User: The target is a Trm112p-like protein from Planctomycetota.

Target sequence: MSQDDLLALIQCPITQQKLVYADQTLIEEINQRIEQNDVRDQQDQRVQAPLEGGLVSADGKFLYAIRGGIPTLVADRAIALVA

Starting binder: NQLEQQIKKIKKLIKIILKIAAKRIRELERERKAVEARPPGPPPRRELRRLRRDLRDAIASTKIILRKLARNIRKLKRKLAALQ

Modelled complex:
């Protein structure tokens, strides 16, 4: 599936900004924190499964996990990225 | 003709999204059933809640994507009709 086609369709469910694919360095950093039980979503639920990939809001503040090829476009599941 | 090609492309994308979503949902249901079928003792409630949440989130996310694809097809069909 073309990445450009998907990104053109969808927006951040919190801010309505455009989304971009998270780079691998960011995914690896977040996965290390997931392993340490140090990642929570917007409903304060612990993120337990490692990320396959992610989409980041244009302002860089929110990440949405890609799981089984489907981005999780749910505001409650957003992972806030530390500035 | 360019509009017709764009409509075809979106229809193909819908088929791909449906296949990916069906696979994801099947895997989550399979995992849920495997957790429920574990040996004697109460099923792990936290793990089942997580799997139910993941299933809800996958369905909701798929619906959002499909609604946007359907909206784009409707827009393109209106543009094509206006040219005729």

Model: All structures and outcomes here are computed, so they reflect predictions rather than measured affinities.

User: The first round changes the binder's second helix: T to A at position 62 and I to V at position 65. T62 grazes target I70, while I65 rests against target P71 and L73. What happens?

Model: The pair is predicted to impair binding and is dropped. A62 still grazes I70, but V65 only brushes target L6, L9, I10 and L73. Valine, one carbon shorter, may underfill this hydrophobic patch, though the two substitutions are not separated.

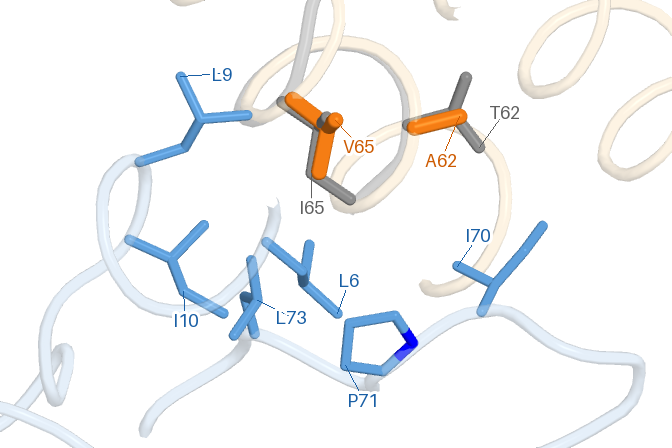
I to V at position 65 and T to A at position 62 near target L6, L9, I10, I70, P71 and L73, with old side chains gray, new ones orange and target residues blue. Each close-up shows one of several predicted models, with close polar atoms joined by dashes; the text goes by what most predictions agree on, which may be fewer bonds.

User: What about K to R at position 23, in the first helix? K23 has no stable contact with the target.

Model: Predicted affinity holds steady. Arginine keeps the positive charge and finds no lasting partner either. The starting design remains the running best.

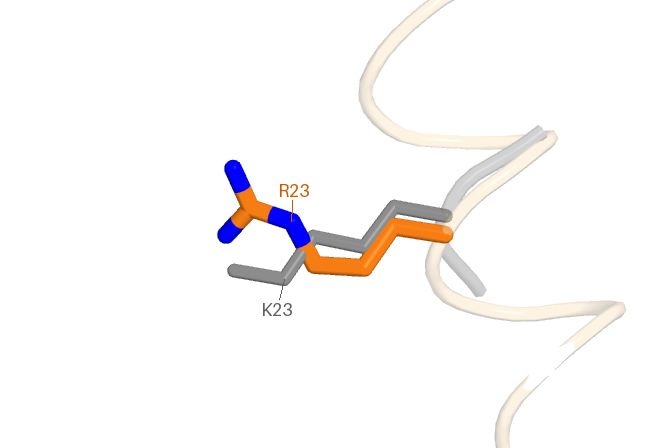
K to R at position 23, with no target residue near enough to draw.

User: Next is R to H at position 24. R24 lies against target R67, putting two positive charges together.

Model: The calculation has no real preference, so arginine stays. H24 touches target R67 and G68 and hydrogen-bonds to the R67 backbone. Relief from charge repulsion may be offset elsewhere, as binder S61 loses its hydrogen bond to target P71.

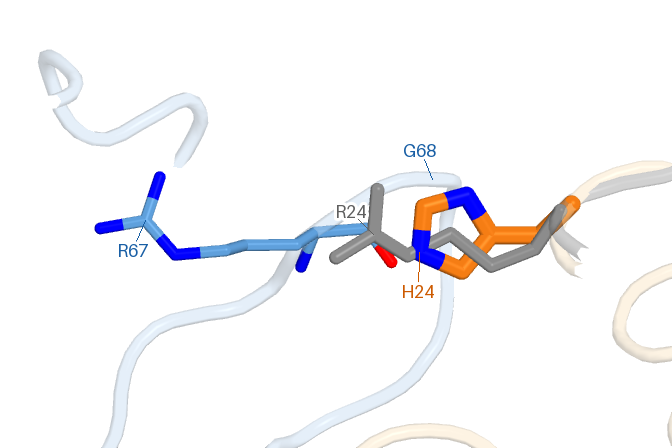
R to H at position 24, beside target R67 and G68.

User: And D to L at position 57, in the second helix? D57 touches target V74 and forms a salt bridge with target R77.

Model: The design comes out level in the prediction and is not kept. L57 leans on R77 without the charge pairing and loses V74. The salt bridge seems dispensable, perhaps because nonpolar contact with the arginine's side chain compensates.

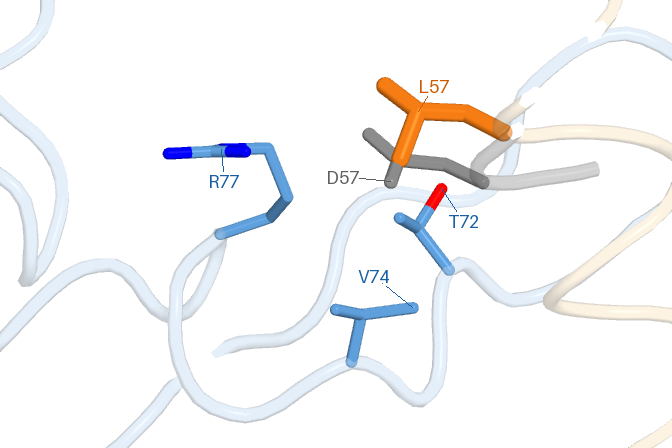
D to L at position 57, near target T72, V74 and R77.

User: Now try K to M at position 9 with I to M at position 64. K9 makes a salt bridge to target D5, and I64 sits against target L73.

Model: Predicted binding is essentially unchanged, and neither is retained. Each methionine keeps its predecessor's partner, although M9 cannot pair with the charge of D5. Flexible nonpolar side chains seem tolerable here, at least together.

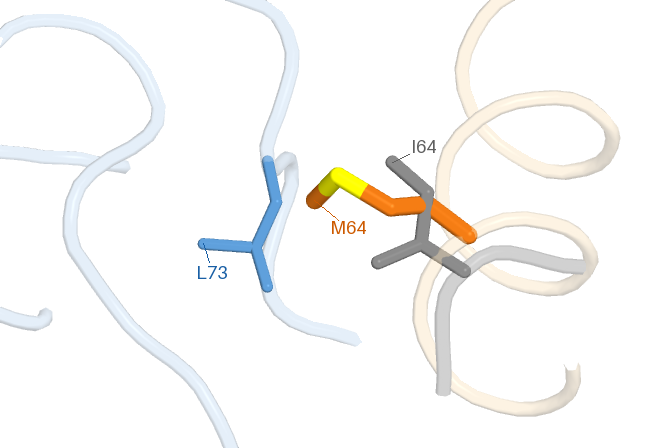
I to M at position 64, next to target L73.

User: What does A to I at position 60 do? A60, in the second helix, makes no consistent target contact.

Model: It is predicted to improve binding and joins the running best. I60 reaches target V74, and binder K68 gains contact with target L9. The larger, branched side chain probably covers hydrophobic surface that alanine is too short to reach.

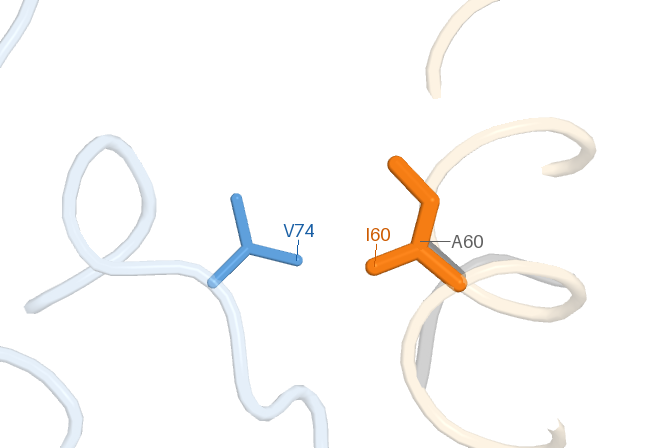
A to I at position 60, next to target V74.

User: On that design, how do I to F at position 17 and R to Y at position 24 fare? I17 contacts target M1, and R24 contacts target R67.

Model: The pair neither gains nor loses in the prediction and is set aside. F17 trades M1 for target I70, while Y24 spreads over target R67, G68 and I70. Binder I20 loses its own contact with I70, so the rings may redistribute packing more than add to it.

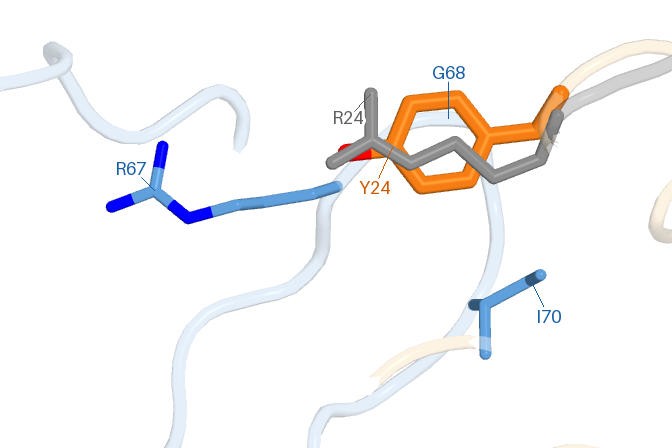
R to Y at position 24, alongside target R67, G68 and I70.

User: Consider K to M at position 68, toward the end of the second helix. K68 touches target L9 and hydrogen-bonds to target Q11.

Model: Predicted affinity barely moves, and lysine stays. M68 gives up the hydrogen bond and settles against target I10. Nonpolar contact may be a fair exchange for the polar one.

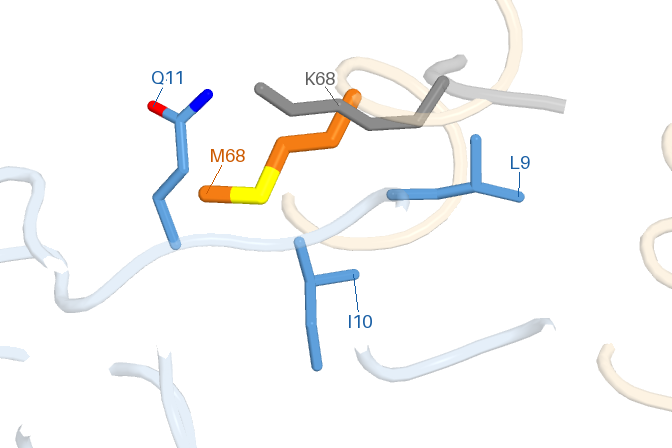
K to M at position 68, near target L9, I10 and Q11.

User: How about I to R at position 16? In the running best, this first-helix residue has no steady partner.

Model: The calculation is indifferent, so it is not adopted. R16 reaches target M1, but a contact with the chain's tip, which is often mobile, may be worth little.

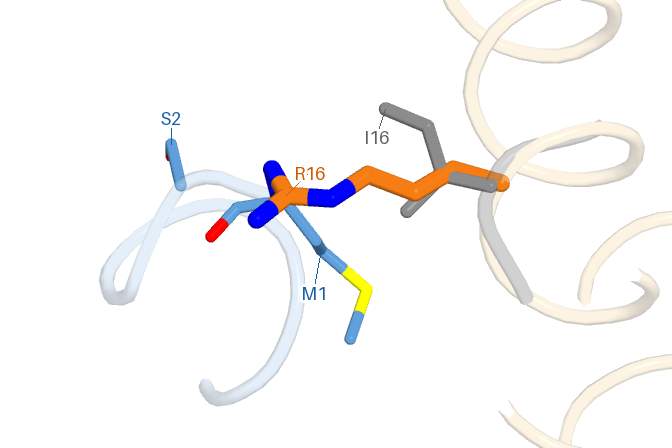
I to R at position 16, near target M1 and S2.

User: The next round pairs I to L at position 20 with S to A at position 61. I20 lies on target G69 and I70, and S61 hydrogen-bonds to the backbone of target P71 and L73.

Model: The result is a predicted tie, leaving the running best alone. L20 keeps both partners. A61 touches target T72 but has no hydroxyl for the backbone bonds. A new hydrogen bond from binder R53 to target Q45 might offset that loss, though several other contacts also shift.

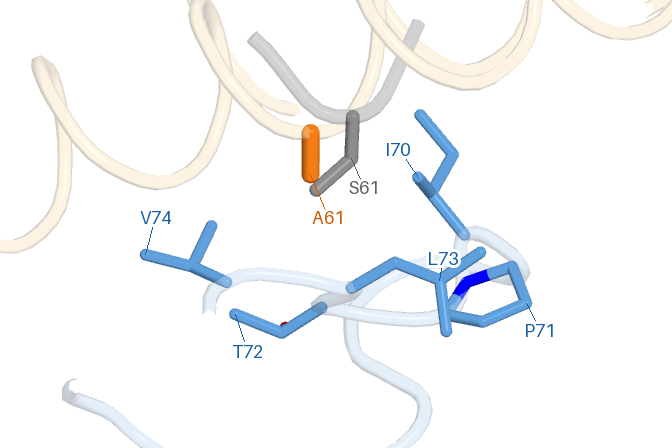
S to A at position 61, beside target I70, P71, T72, L73 and V74.

User: Suppose I to L at position 20 comes with I to L at position 65. I20 touches target G69 and I70, and I65 touches target P71 and L73.

Model: Again predicted binding is about the same, and both isoleucines stay. The leucines preserve those contacts, and L65 adds I70. Leucine matches isoleucine in size, which fits the idea that position 65 needs bulk more than a particular branching.

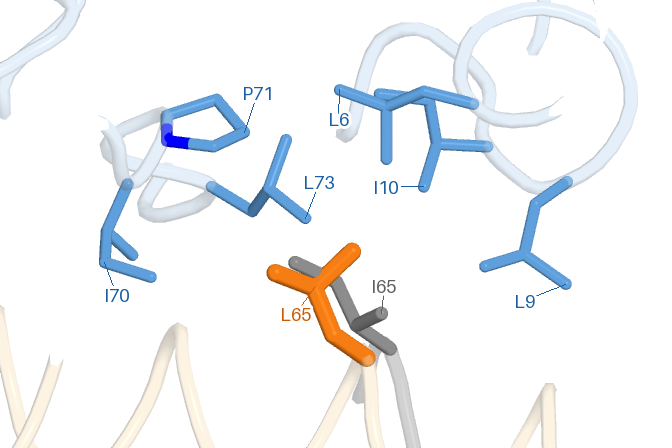
I to L at position 65, among target L6, L9, I10, I70, P71 and L73.

User: What about A to L at position 21 with R to Y at position 24? Both are in the first helix, where A21 skims target I70 and R24 meets target R67.

Model: This pair comes out ahead in the prediction, and both enter the running best. L21 sits firmly against I70, and Y24 covers target R67, G68 and I70. About one helical turn apart, they plausibly enclose I70 together, while tyrosine removes a positive charge near R67. Tyrosine brings no predicted gain alongside F17, and L21 is not tested alone, so the credit belongs to the pair.

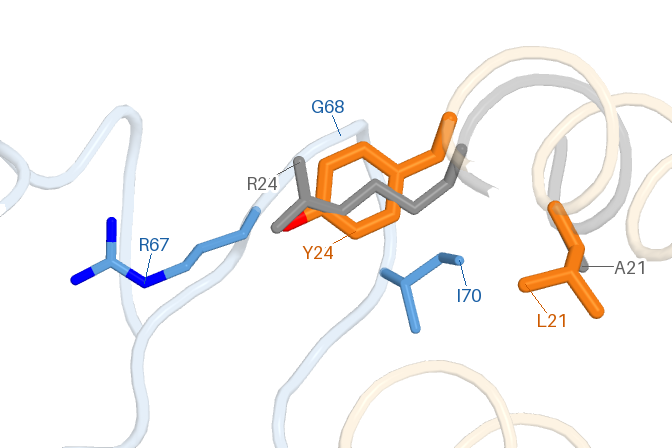
A to L at position 21 and R to Y at position 24, by target R67, G68 and I70.

User: From there, try D to W at position 54 and S to F at position 61. D54 is just in reach of target R67. S61 touches target L73 and hydrogen-bonds to the P71 and L73 backbone.

Model: Predicted affinity falls sharply, and the pair is discarded. W54 contacts target G68 and I70, hydrogen-bonding to the G68 backbone. F61 presses on target L6, I70, P71 and L73 but loses serine's bonds. The binder shifts, with L13 and I17 leaving target M1 and I20 leaving target G69. The rings probably demand too much room, though neither can be blamed individually.

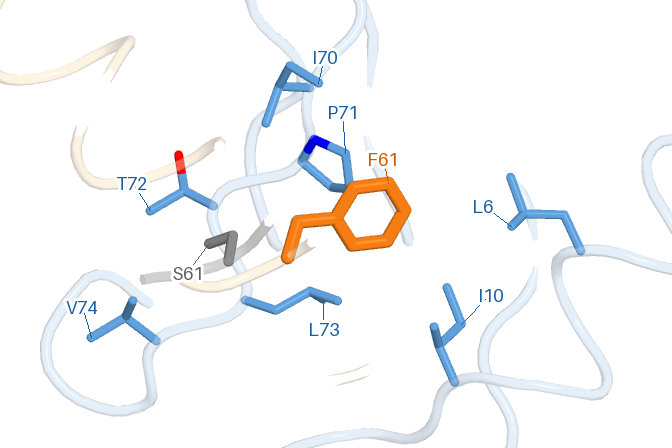
S to F at position 61, among target L6, I10, I70, P71, T72, L73 and V74.

User: And S to A at position 61 by itself? The serine again starts with its backbone bonds to target P71 and L73.

Model: It is disfavored by the calculation, so serine stays. A61 makes only glancing contact with target I70 through L73, and binder I64 loses L73. The hydroxyl likely helps anchor this loop. Its value seems to depend on context, since alanine is tolerated in the earlier design with L20.

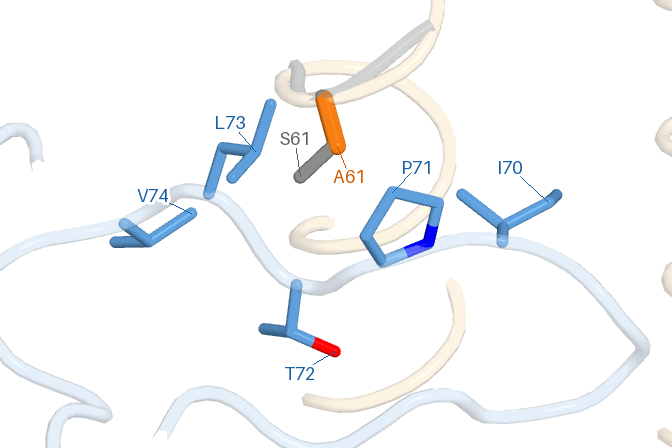
S to A at position 61, facing target I70, P71, T72, L73 and V74.

User: Now take I to L at position 20 with K to A at position 33. I20 rests on target G69 and I70, while K33, farther along the first helix, has no regular contact.

Model: There is no appreciable change in predicted binding, and neither is kept. L20 holds only G69, and binder Y24 loses target I70. A33, like the lysine, appears to lie outside the interface.

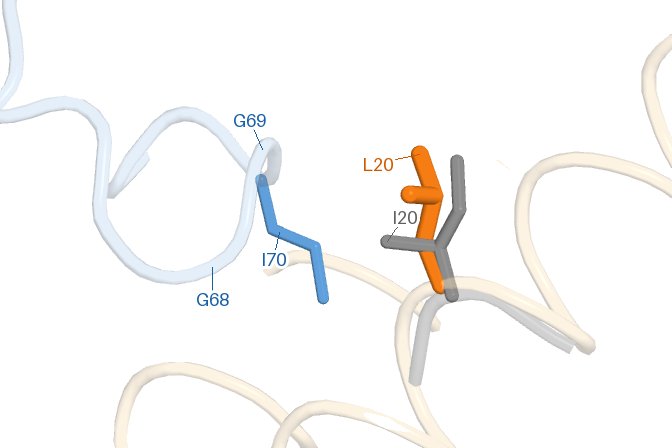
I to L at position 20, near target G68, G69 and I70.

User: What does I to L at position 20 do alone, replacing that isoleucine on target G69 and I70?

Model: It draws even in the prediction, so I20 remains. L20 only brushes target G68, G69 and I70, and binder Y24 again loses I70. The contacts look looser and do not explain the even result.

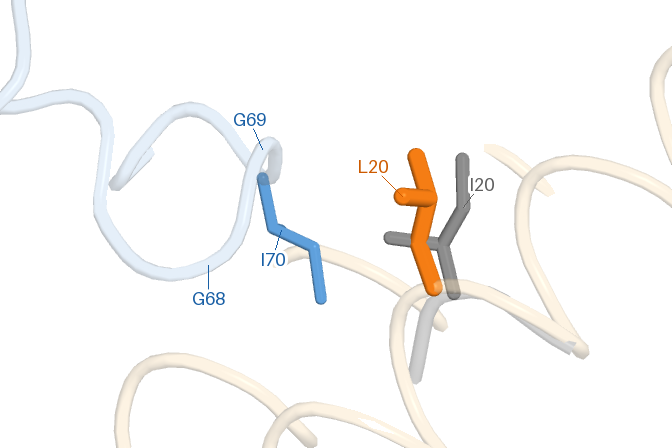
Leucine replacing isoleucine at position 20, by target G68, G69 and I70.

User: And I to L at position 20 with E to R at position 36? I20 has the same two partners, and E36 has no stable one.

Model: Predicted affinity stays about where it is, as does the running best. L20 again skims the target loop, and R36 finds no partner. Reversing that charge probably matters little away from the interface.

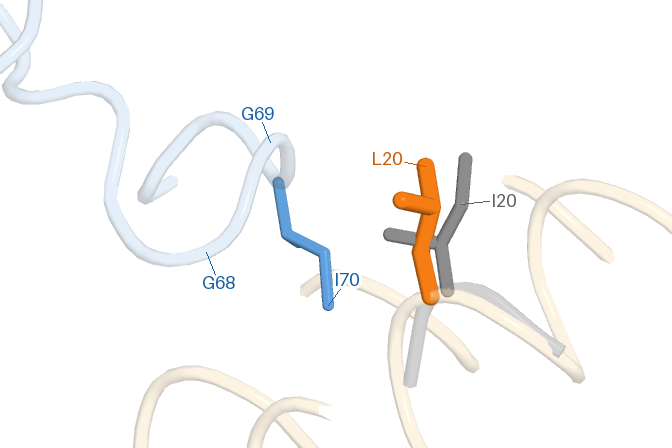
I to L at position 20, with target G68, G69 and I70 nearby.

User: What happens with A to F at position 58? A58, in the second helix, lightly touches target I70.

Model: The design comes out behind in the prediction, and alanine stays. F58 and binder I65 now lie against I70, but binder I20 and L21 both lose it, and I20 also loses target G69. The ring seems to displace the first helix's packing.

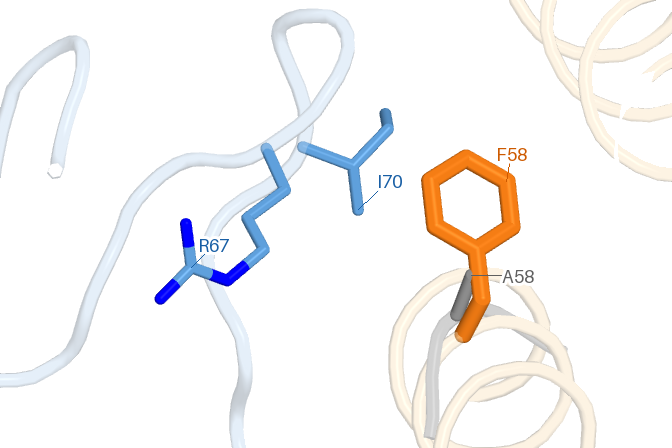
A to F at position 58, near target R67 and I70.

User: Which design is best overall, and what does this target want?

Model: The best carries A to L at position 21, R to Y at position 24 and A to I at position 60. It is predicted to bind better than the start, with a confidently modelled interface.

Final binder: NQLEQQIKKIKKLIKIILKILAKYIRELERERKAVEARPPGPPPRRELRRLRRDLRDAIISTKIILRKLARNIRKLKRKLAALQ

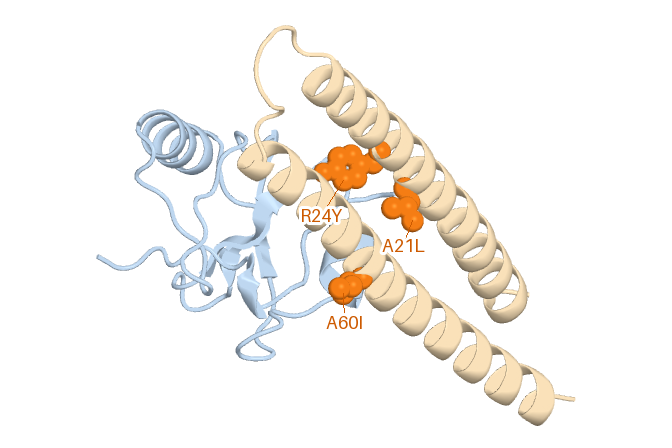
The whole final complex, with the target pale blue, the binder pale orange and side chains that differ from the start as orange spheres.

The predictions favor hydrophobic coverage of the target loop from R67 to V74. On the binder's first helix, that means an aliphatic residue at 20, with L21 and Y24 together around target I70. On the second, it means isoleucine at 60 against target V74 and sizeable nonpolar side chains at 64 and 65 against target L73. Serine is preferred at 61, where it is small and can hydrogen-bond to the loop's backbone.

Binder L13 and I17 on target M1, and L69 on target L9, round out the modelled interface, while the charges at 9, 57 and 68 appear replaceable. The predictions argue against shrinking 62 and 65 together, removing the hydroxyl at 61 in the final design, and adding bulky rings at 58 or at 54 and 61 together, where new contacts come at the expense of the first helix's hold.